# Fitting a helical minibinder to the loop and strands of a bacterial phosphoesterase

The site on this bacterial phosphoesterase posed a problem of mixed chemistry. Acidic side chains on a helix, a loop of polar and hydrophobic residues, and strands bearing aromatic rings all lay within reach of an 87-residue minibinder. Covering such a surface means burying its nonpolar groups while replacing the hydrogen bonds that its polar groups would otherwise make with water.

Target sequence: MRVIVISDTHGNYPALEKVFMRNTDADWLIHLGDGERELDRFVVSHPELSQKIIHVAGNCDYNSLSPEHFILPLPGGHRILATHGHLYGVNSSRERLKMLARANKCDIILFGHTHERFECTENGFKIMNPGSASCPRDGRPPSFGHIDISPAGIVLNIVSI

Starting binder sequence: MGNLSREEAREKIREIIEDLEELKKEIRRLSPEEARERKEELFEKLAERYDIETLEELYERLIEIHPPMRGILQYVVEQAIIAIIER

Backbone model:
């Protein structure tokens, strides 16, 4: 199983389209927020992919209908907590995200907002911020994430666009 | 598992998606307070259109049907159920 994760596209439709269209064989396409306008445009242009798309609302997504977090069950008893993270203090720590993940029995945590790549394994969680697909703040190129789930385990990768 | 066939569930989900698409066209123009009110109106509309057993079955079926807008659908169905319970 493969999950593609993009975040903080901030108006960069070409980056969003490039990532998603090169990964149409993925099982899930997750947008972690701050890009709802271009994601809506993408869905209009590529309606065949709409069933694969999950969006959570970011702080810049004005009056979004999307939830602020989403729980995605996966094979092998794995569960993703996906959120933009702006309501959970992610500029300072991941502790609130870990509390929410524990309450929802999630072992994978995806967040955005900071525009900085992040990946770690701690306290039974695999945690990833894919960075910004448009305007990273960590001095690195724009990026996205992918997650591979197999009987061998969970592999997180952050990939430059 | 419930009283709905897979096709009946798909049709009801499609009806909800149509309501969501209509709201989405205009919600960006609204104030946050107006947007909240319009969302609550949608929840009440769904609570009047479907009984609680139907809504609970739709909630469970969202996983297997895998519809577009699944996250939004899950949320609004959940809110419609809450609207019925809190009457």
């Amino acid at each position: 199983m493969r999950v593609i994760v993009i975040s903080d596209t901030h108006g960069n439709y070409p980056a969003l389209e490039k990532v998603f269209m090169r990964n149409t064989d993925a099982d899930w396409l997750i947008h972690l927020g701050d890009g709802e306008r271009e994601l809506d445009r993408f869905v209009v242009s590529h309606p065949e992919l709409s069933q694969k798309i999950i969006h959570v609302a970011g702080n810049c997504d004005y009056n979004s209908l999307s939830p602020e977090h989403f729980i995605l069950p996966l094979p092998g008893g794995h569960r993703i907590l996906a959120t933009h993270g702006h309501l959970y203090g992610v500029n300072s720590s991941r502790e609130r995200l870990k509390m929410l993940a524990r309450a929802n029995k999630c072992d994978i945590i995806l967040f955005g907002h900071t525009h900085e790549r992040f990946e770690c394994t701690e306290n039974g969680f695999k945690i990833m911020n894919p960075g910004s697909a448009s305007c990273p703040r960590d001095g690195r190129p724009p990026s996205f994430g992918h997650i591979d789930i197999s009987p061998a385990g969970i592999v997180l990768n952050i990939v430059s666009i | 598992m419930g009283n709905l066939s897979r096709e009946e569930a798909r049709e009801k989900i499609r009806e909800i998606i149509e309501d969501l698409e209509e709201l989405k066209k205009e919600i960006r123009r609204l104030s946050p307070e107006e947007a909240r009110e319009r969302k609550e109106e949608l929840f009440e509309k769904l609570a009047e259109r479907y009984d609680i057993e139907t809504l609970e079955e739709l909630y469970e079926r969202l996983i297997e049907i895998h519809p577009p807008m699944r996250g939004i659908l899950q949320y609004v169905v959940e809110q419609a159920i809450i609207a019925i319970i809190e009457r």

Every structure here, and every gain, loss or lack of change in binding, was computed rather than measured.

In the starting model, binder residues L23, K24, I27, K39 and I72 gathered around target L65. The binder's K24 formed salt bridges with target E36 and D40, while its R28 paired with target D40 but also lay near the like charge of target R37. Binder P32 and A35 rested on target Y62 and N63, respectively. Further along the binder, H66 met target W28, P68 met target S50, and R70 and Q74 lay against target F70.

Each mutant was made from, and compared with, the best design up to that point, called the parent. Below, residues belong to the binder unless labelled as the target's.

## Helices 3 and 4 and their connecting loop

The predicted affinity of the G71P mutant was much higher than that of the starting design. In helix 4, glycine had only grazed target P67 and F70, whereas proline packed against them and also reached target I54. Nearby, the backbone of H66 gained a hydrogen bond to target Q51. The ring probably filled a hydrophobic gap, and may also have stiffened the beginning of the helix, where proline is often tolerated. This mutant became the parent.

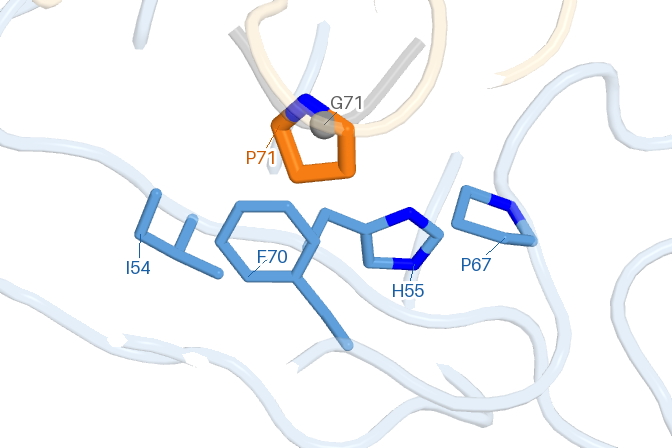
G71P beside target I54, H55, P67 and F70, with the old side chain in gray, the new one in orange and target residues in blue. The close-ups each come from a single predicted structure, whose polar contacts are dashed; the text goes by what most predictions agree on, which may be fewer bonds.

With I63L, predicted binding weakened. Neither isoleucine nor leucine held a steady contact with the target from this position in helix 3, so the contacts did not explain the loss. Moving the branch point of the side chain may have altered packing within the binder. The parent was kept.

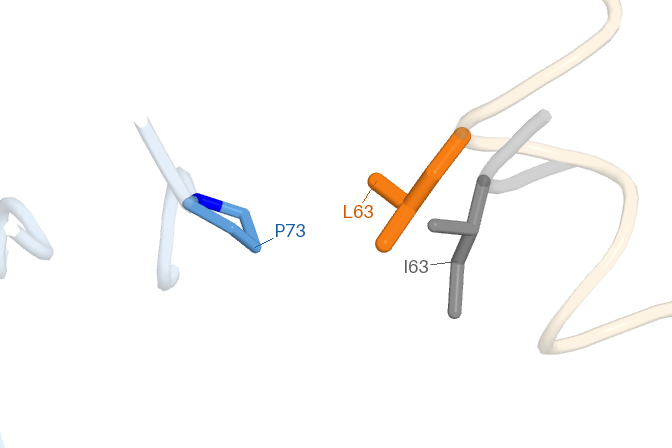
I63L, shown with target P73.

Following P68G, computed affinity decreased sharply. In the loop before helix 4, proline had rested against target S50 and Q51, but the glycine mutant could not be placed reliably on the target. Glycine both removes the ring's packing surface and frees the backbone, and either effect could have unsettled the loop. The mutation was dropped.

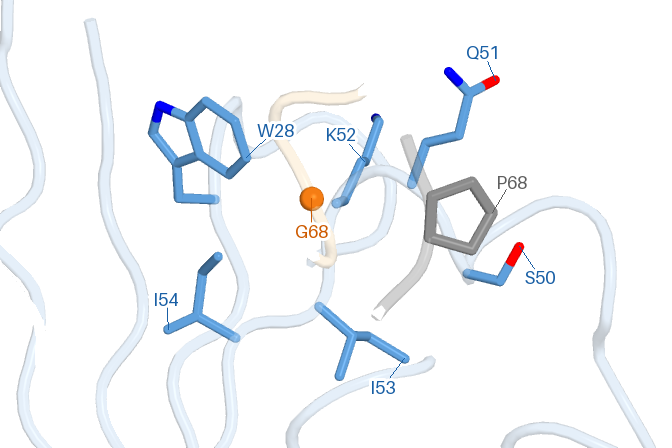
P68G laid onto the parent's pose, with target W28, S50, Q51, K52, I53 and I54.

## Helices 1 and 2 against the target loop

The L23R mutant's expected affinity was far below the parent's. Leucine in helix 1 had formed part of the cluster around target L65, and with arginine no dependable binding arrangement emerged. A likely reason was the cost of bringing a long, charged side chain into a hydrophobic contact. Leucine stayed.

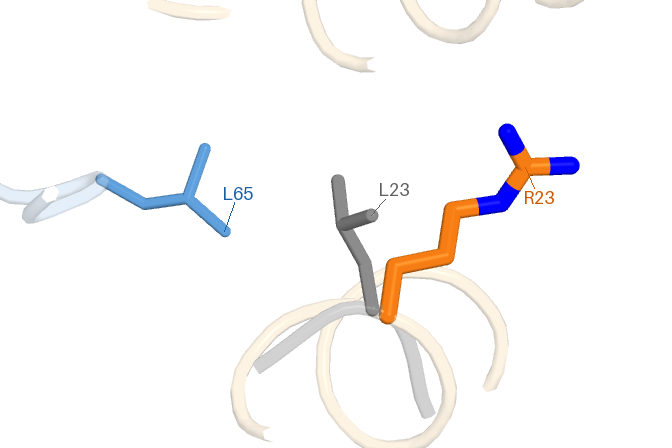
L23R, shown with target L65.

With A35Q, modelled binding weakened greatly. Alanine in helix 2 had set its methyl group against target N63. The mutant's position on the target was uncertain, leaving no new contacts to interpret. Possibly the polar amide of glutamine found no suitable hydrogen-bond partners at this spot. The parent was unchanged.

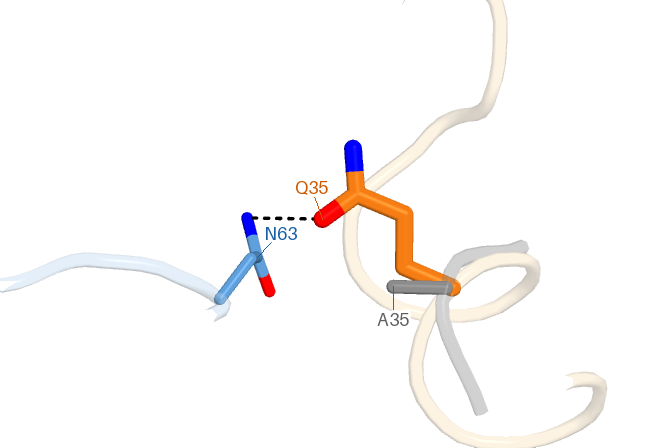
A35Q, shown with target N63.

## The aromatic residues of the site and their neighbours

Predicted affinity increased following R70V. In helix 4, valine lay against target F70, as arginine had. The new contacts appeared elsewhere: I63 reached target P73, and H66 packed against target Q51 and hydrogen-bonded to its backbone. A compact hydrophobic group may have suited the phenyl ring better than a flexible, charged one, letting the adjoining segment settle closer. R70V joined G71P in the parent.

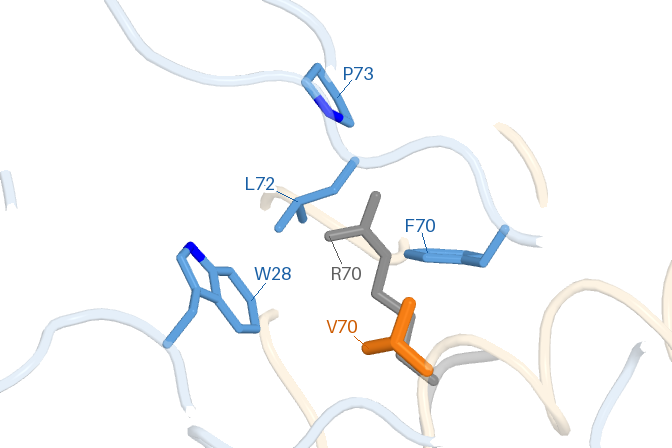
R70V, shown with target W28, F70, L72 and P73.

The P32S+I63V mutant had a much lower computed affinity than this parent. At the start of helix 2, proline had packed against target Y62, while serine merely brushed target Y62 and N63. Valine at position 63 kept the contact with target P73. R28 no longer sat near the like charge of target R37, but any relief was evidently insufficient. Looser packing on the tyrosine was a plausible cause, although neither mutation was tested alone. Neither was kept.

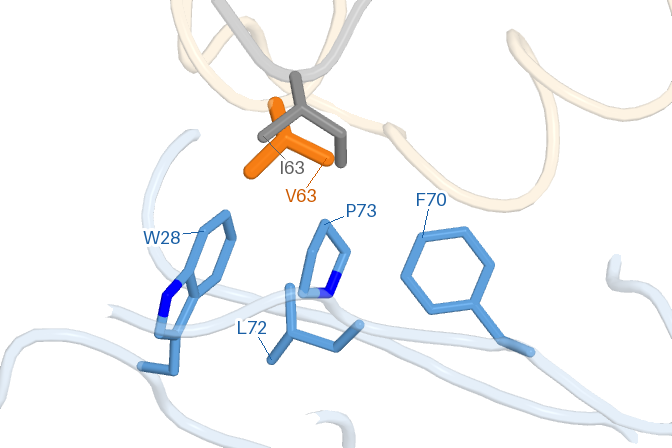
I63V from P32S+I63V, with target W28, F70, L72 and P73.

With V70S, predicted binding fell steeply. Serine still touched target F70, but H66 lost its packing against target W28 and its hydrogen bond to the backbone of target Q51. K24 also lost its salt bridge to target E36. Since arginine, valine and serine all reached the phenyl ring, the nature of the contact seemed to matter, with a small hydroxyl group a poor substitute for valine's nonpolar branches. Valine was retained.

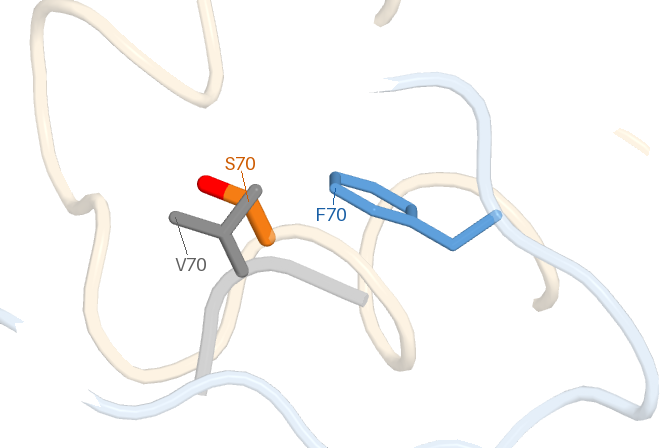
V70S, shown with target F70.

Following I63L+I72V, modelled affinity increased over the parent's. Leucine at position 63 kept the contact with target P73 and extended to target W28. In helix 4, the shorter valine at position 72 stayed on target L65 but gave up target S66. I63L alone had been unfavorable in an earlier parent, so its effect may have depended on R70V or I72V, or the gain may have come from I72V itself. Both mutations were carried forward.

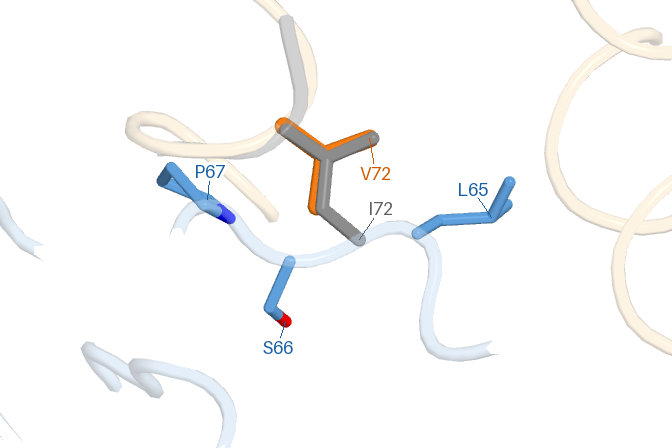
I72V from I63L+I72V, with target L65, S66 and P67.

## The binder loops and helix 2

Made again in this parent, the P68G mutant had a far lower predicted affinity. This time it could be placed on the target: proline's packing against target S50 gave way to hydrogen bonding between the glycine backbone and target Q51, including that residue's main chain. Such bonds replace ones already made with water, and probably could not repay the lost packing and rigidity. Proline stayed.

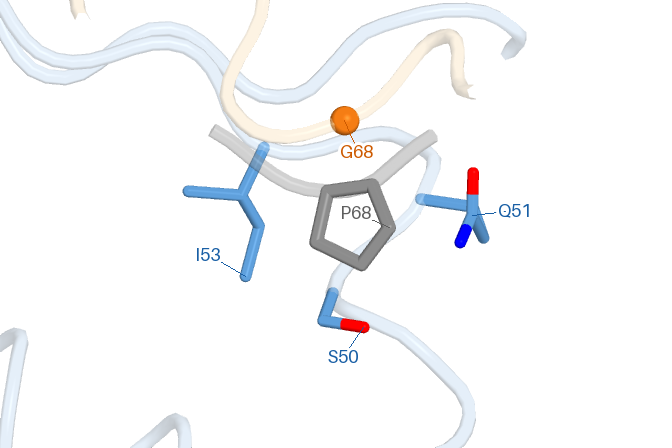
P68G, shown with target S50, Q51 and I53.

With S31P+P68G, computed binding weakened greatly. In the loop between helices 1 and 2, serine had only skimmed target Y62 and N63, and proline just skimmed target Y62. G68 again traded packing against target S50 for a main-chain hydrogen bond with target Q51. The binder's P67 replaced H66 against target W28, and K24 came away from target L65. P68G alone had caused a large loss, so little could be concluded about S31P except that it offered no rescue. The pair was discarded.

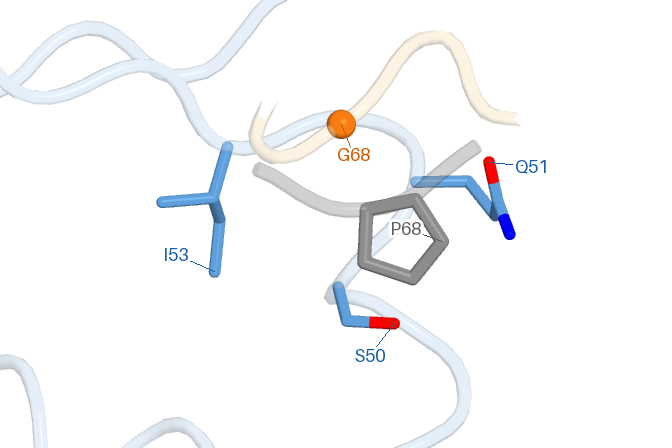
P68G from S31P+P68G, with target S50, Q51 and I53.

Expected affinity was roughly maintained following A35L. Leucine packed against target N63 as alanine had, although the salt bridges from K24 to target E36 and from R28 to target D40 disappeared, along with the hydrogen bond from K39 to the backbone of target S64. Extra nonpolar surface may have offset these losses. Tolerance of leucine also suggested that glutamine's difficulty here had been more than size. The parent kept alanine.

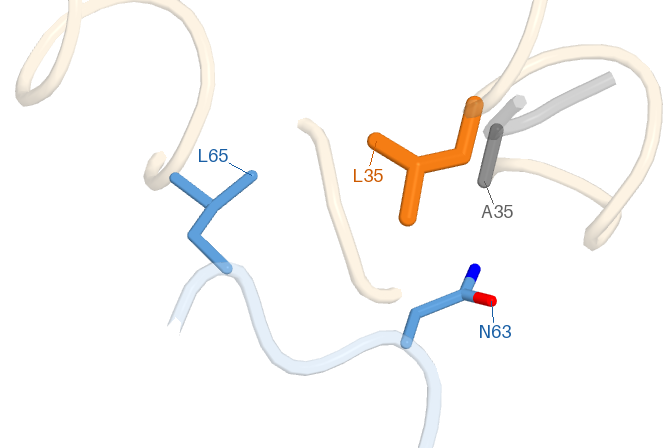
A35L, shown with target N63 and L65.

## Outlying positions and the approach to the target strands

The R14E mutant's predicted affinity was about the same as the parent's. Neither residue made a lasting contact with the target from this part of helix 1, which probably explained why a charge reversal mattered so little. I27 lost its contact with target L65 at no evident cost. The mutation was not adopted.

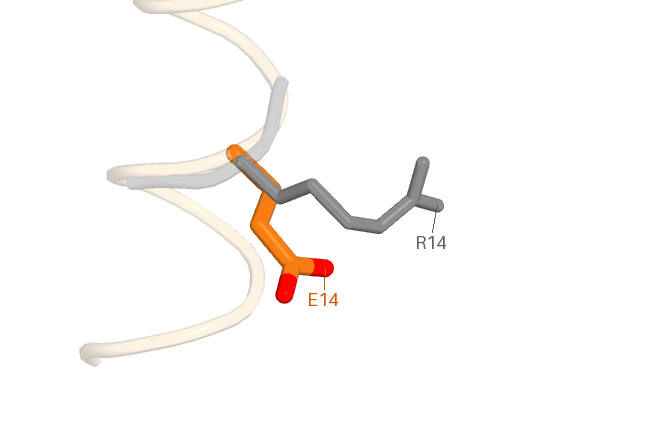
R14E, with no target residue close enough to be drawn.

With H66Y, modelled binding dropped sharply. From the loop after helix 3, histidine had packed against target W28 and Q51, whereas tyrosine held no steady contact with the target. The longer phenol side chain probably did not fit where the imidazole had, so being aromatic was not enough. Histidine was retained.

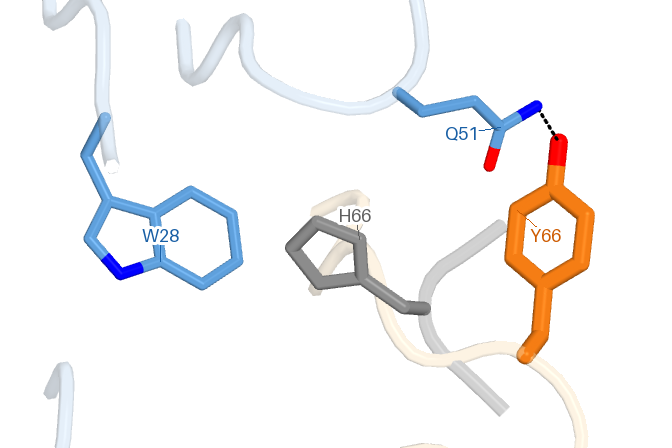
H66Y, shown with target W28 and Q51.

Following G2P, computed affinity was essentially maintained. Neither glycine nor proline engaged the target from the binder's N-terminal loop, so stiffening it presumably had little bearing on the interface. The parent was unchanged.

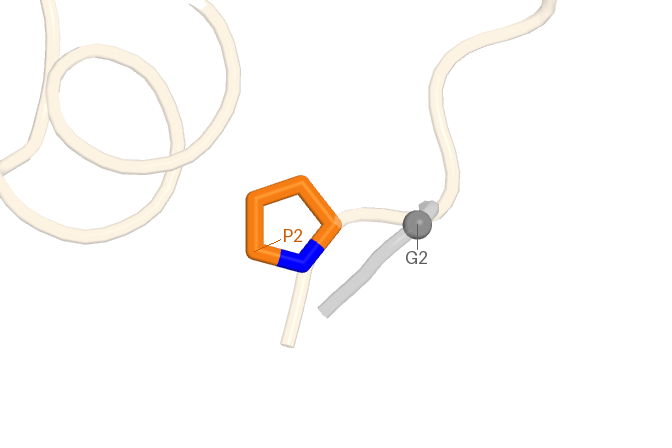
G2P with the parent laid onto the mutant's pose, and no target residue close enough to be drawn.

The E60D+H66M mutant's expected affinity was lower than the parent's. Position 60 in helix 3 had no steady target contact with either acid. Methionine at position 66 kept the contact with target W28 but not with target Q51. Elsewhere, L63 left target W28 and I27 left target L65, while K24 gained packing against target D40. Methionine may have only partly replaced histidine, though an indirect effect of aspartate, which favors helices less than glutamate, could not be excluded. Neither mutation was kept.

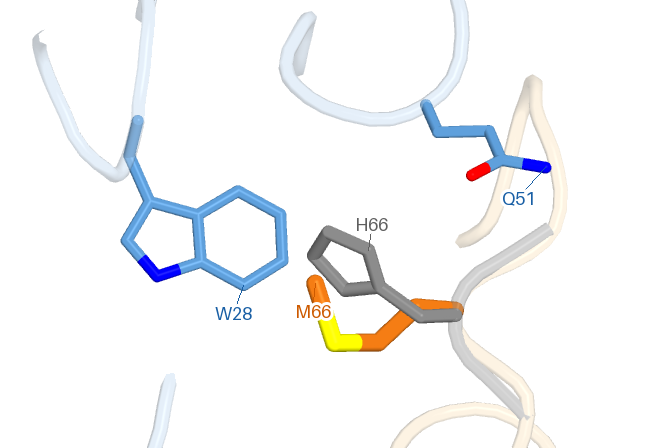
H66M from E60D+H66M, with target W28 and Q51.

With S31P+V70A, predicted binding weakened greatly. Position 31 remained in only glancing contact with target Y62 and N63, while alanine scarcely reached target F70, against which valine had packed. R28 lost its salt bridge to target D40, and L63 lost contact with target W28. Too little hydrophobic bulk at position 70 would fit the V70S result, but S31P was never tested alone and may have contributed. The parent was kept.

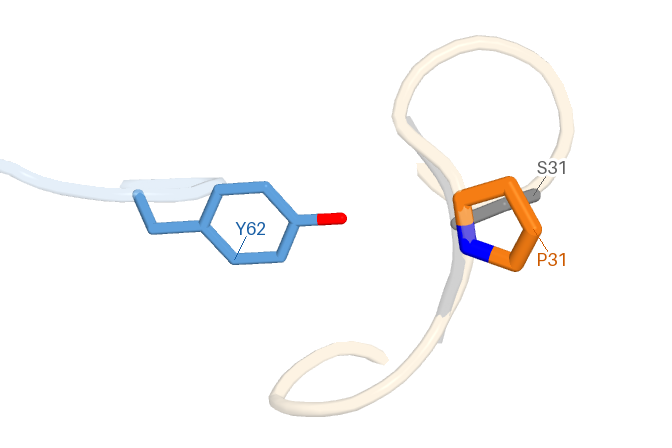
S31P from S31P+V70A, with target Y62.

## The whole interface

The best design was I63L+R70V+G71P+I72V. It was predicted to bind far better than the starting design, and its interface was modelled with confidence.

Final binder sequence: MGNLSREEAREKIREIIEDLEELKKEIRRLSPEEARERKEELFEKLAERYDIETLEELYERLLEIHPPMVPVLQYVVEQAIIAIIER

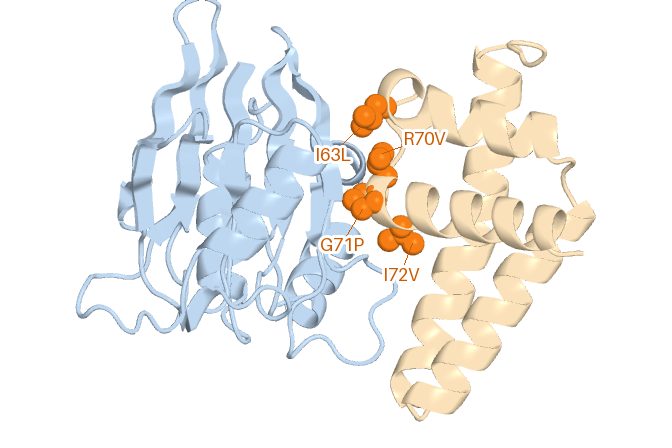
The final complex, with the target in pale blue, the binder in pale orange and the side chains changed by I63L+R70V+G71P+I72V as orange spheres.

The predictions favored compact hydrophobic side chains over the target's strands. The clearest cases were proline at position 71, against target I54, P67 and F70, and valine at position 70, against target F70. Leucine at 63, on target W28 and P73, and valine at 72, on target L65, were favored as a pair. The loop between helices 3 and 4 did best with histidine at 66, spanning target W28 and Q51, and a rigid proline at 68, against target S50.

At the target's loop, the favored design kept a hydrophobic L23 against target L65, P32 against target Y62, and a nonpolar residue at 35 against target N63, where alanine and leucine performed similarly. It also retained backbone hydrogen bonds from I27 and L30 to that loop, and salt bridges from K24 and R28 to the target's acidic helix, although those positions were never mutated.

The predictions argued against arginine at 23, glutamine at 35, tyrosine at 66, glycine at 68 and serine at 70, and gave no advantage to the outlying changes at 2 and 14. Overall, they favored filling hydrophobic gaps with closely fitting side chains and keeping the contact loop rigid, even where a more flexible loop offered new hydrogen bonds.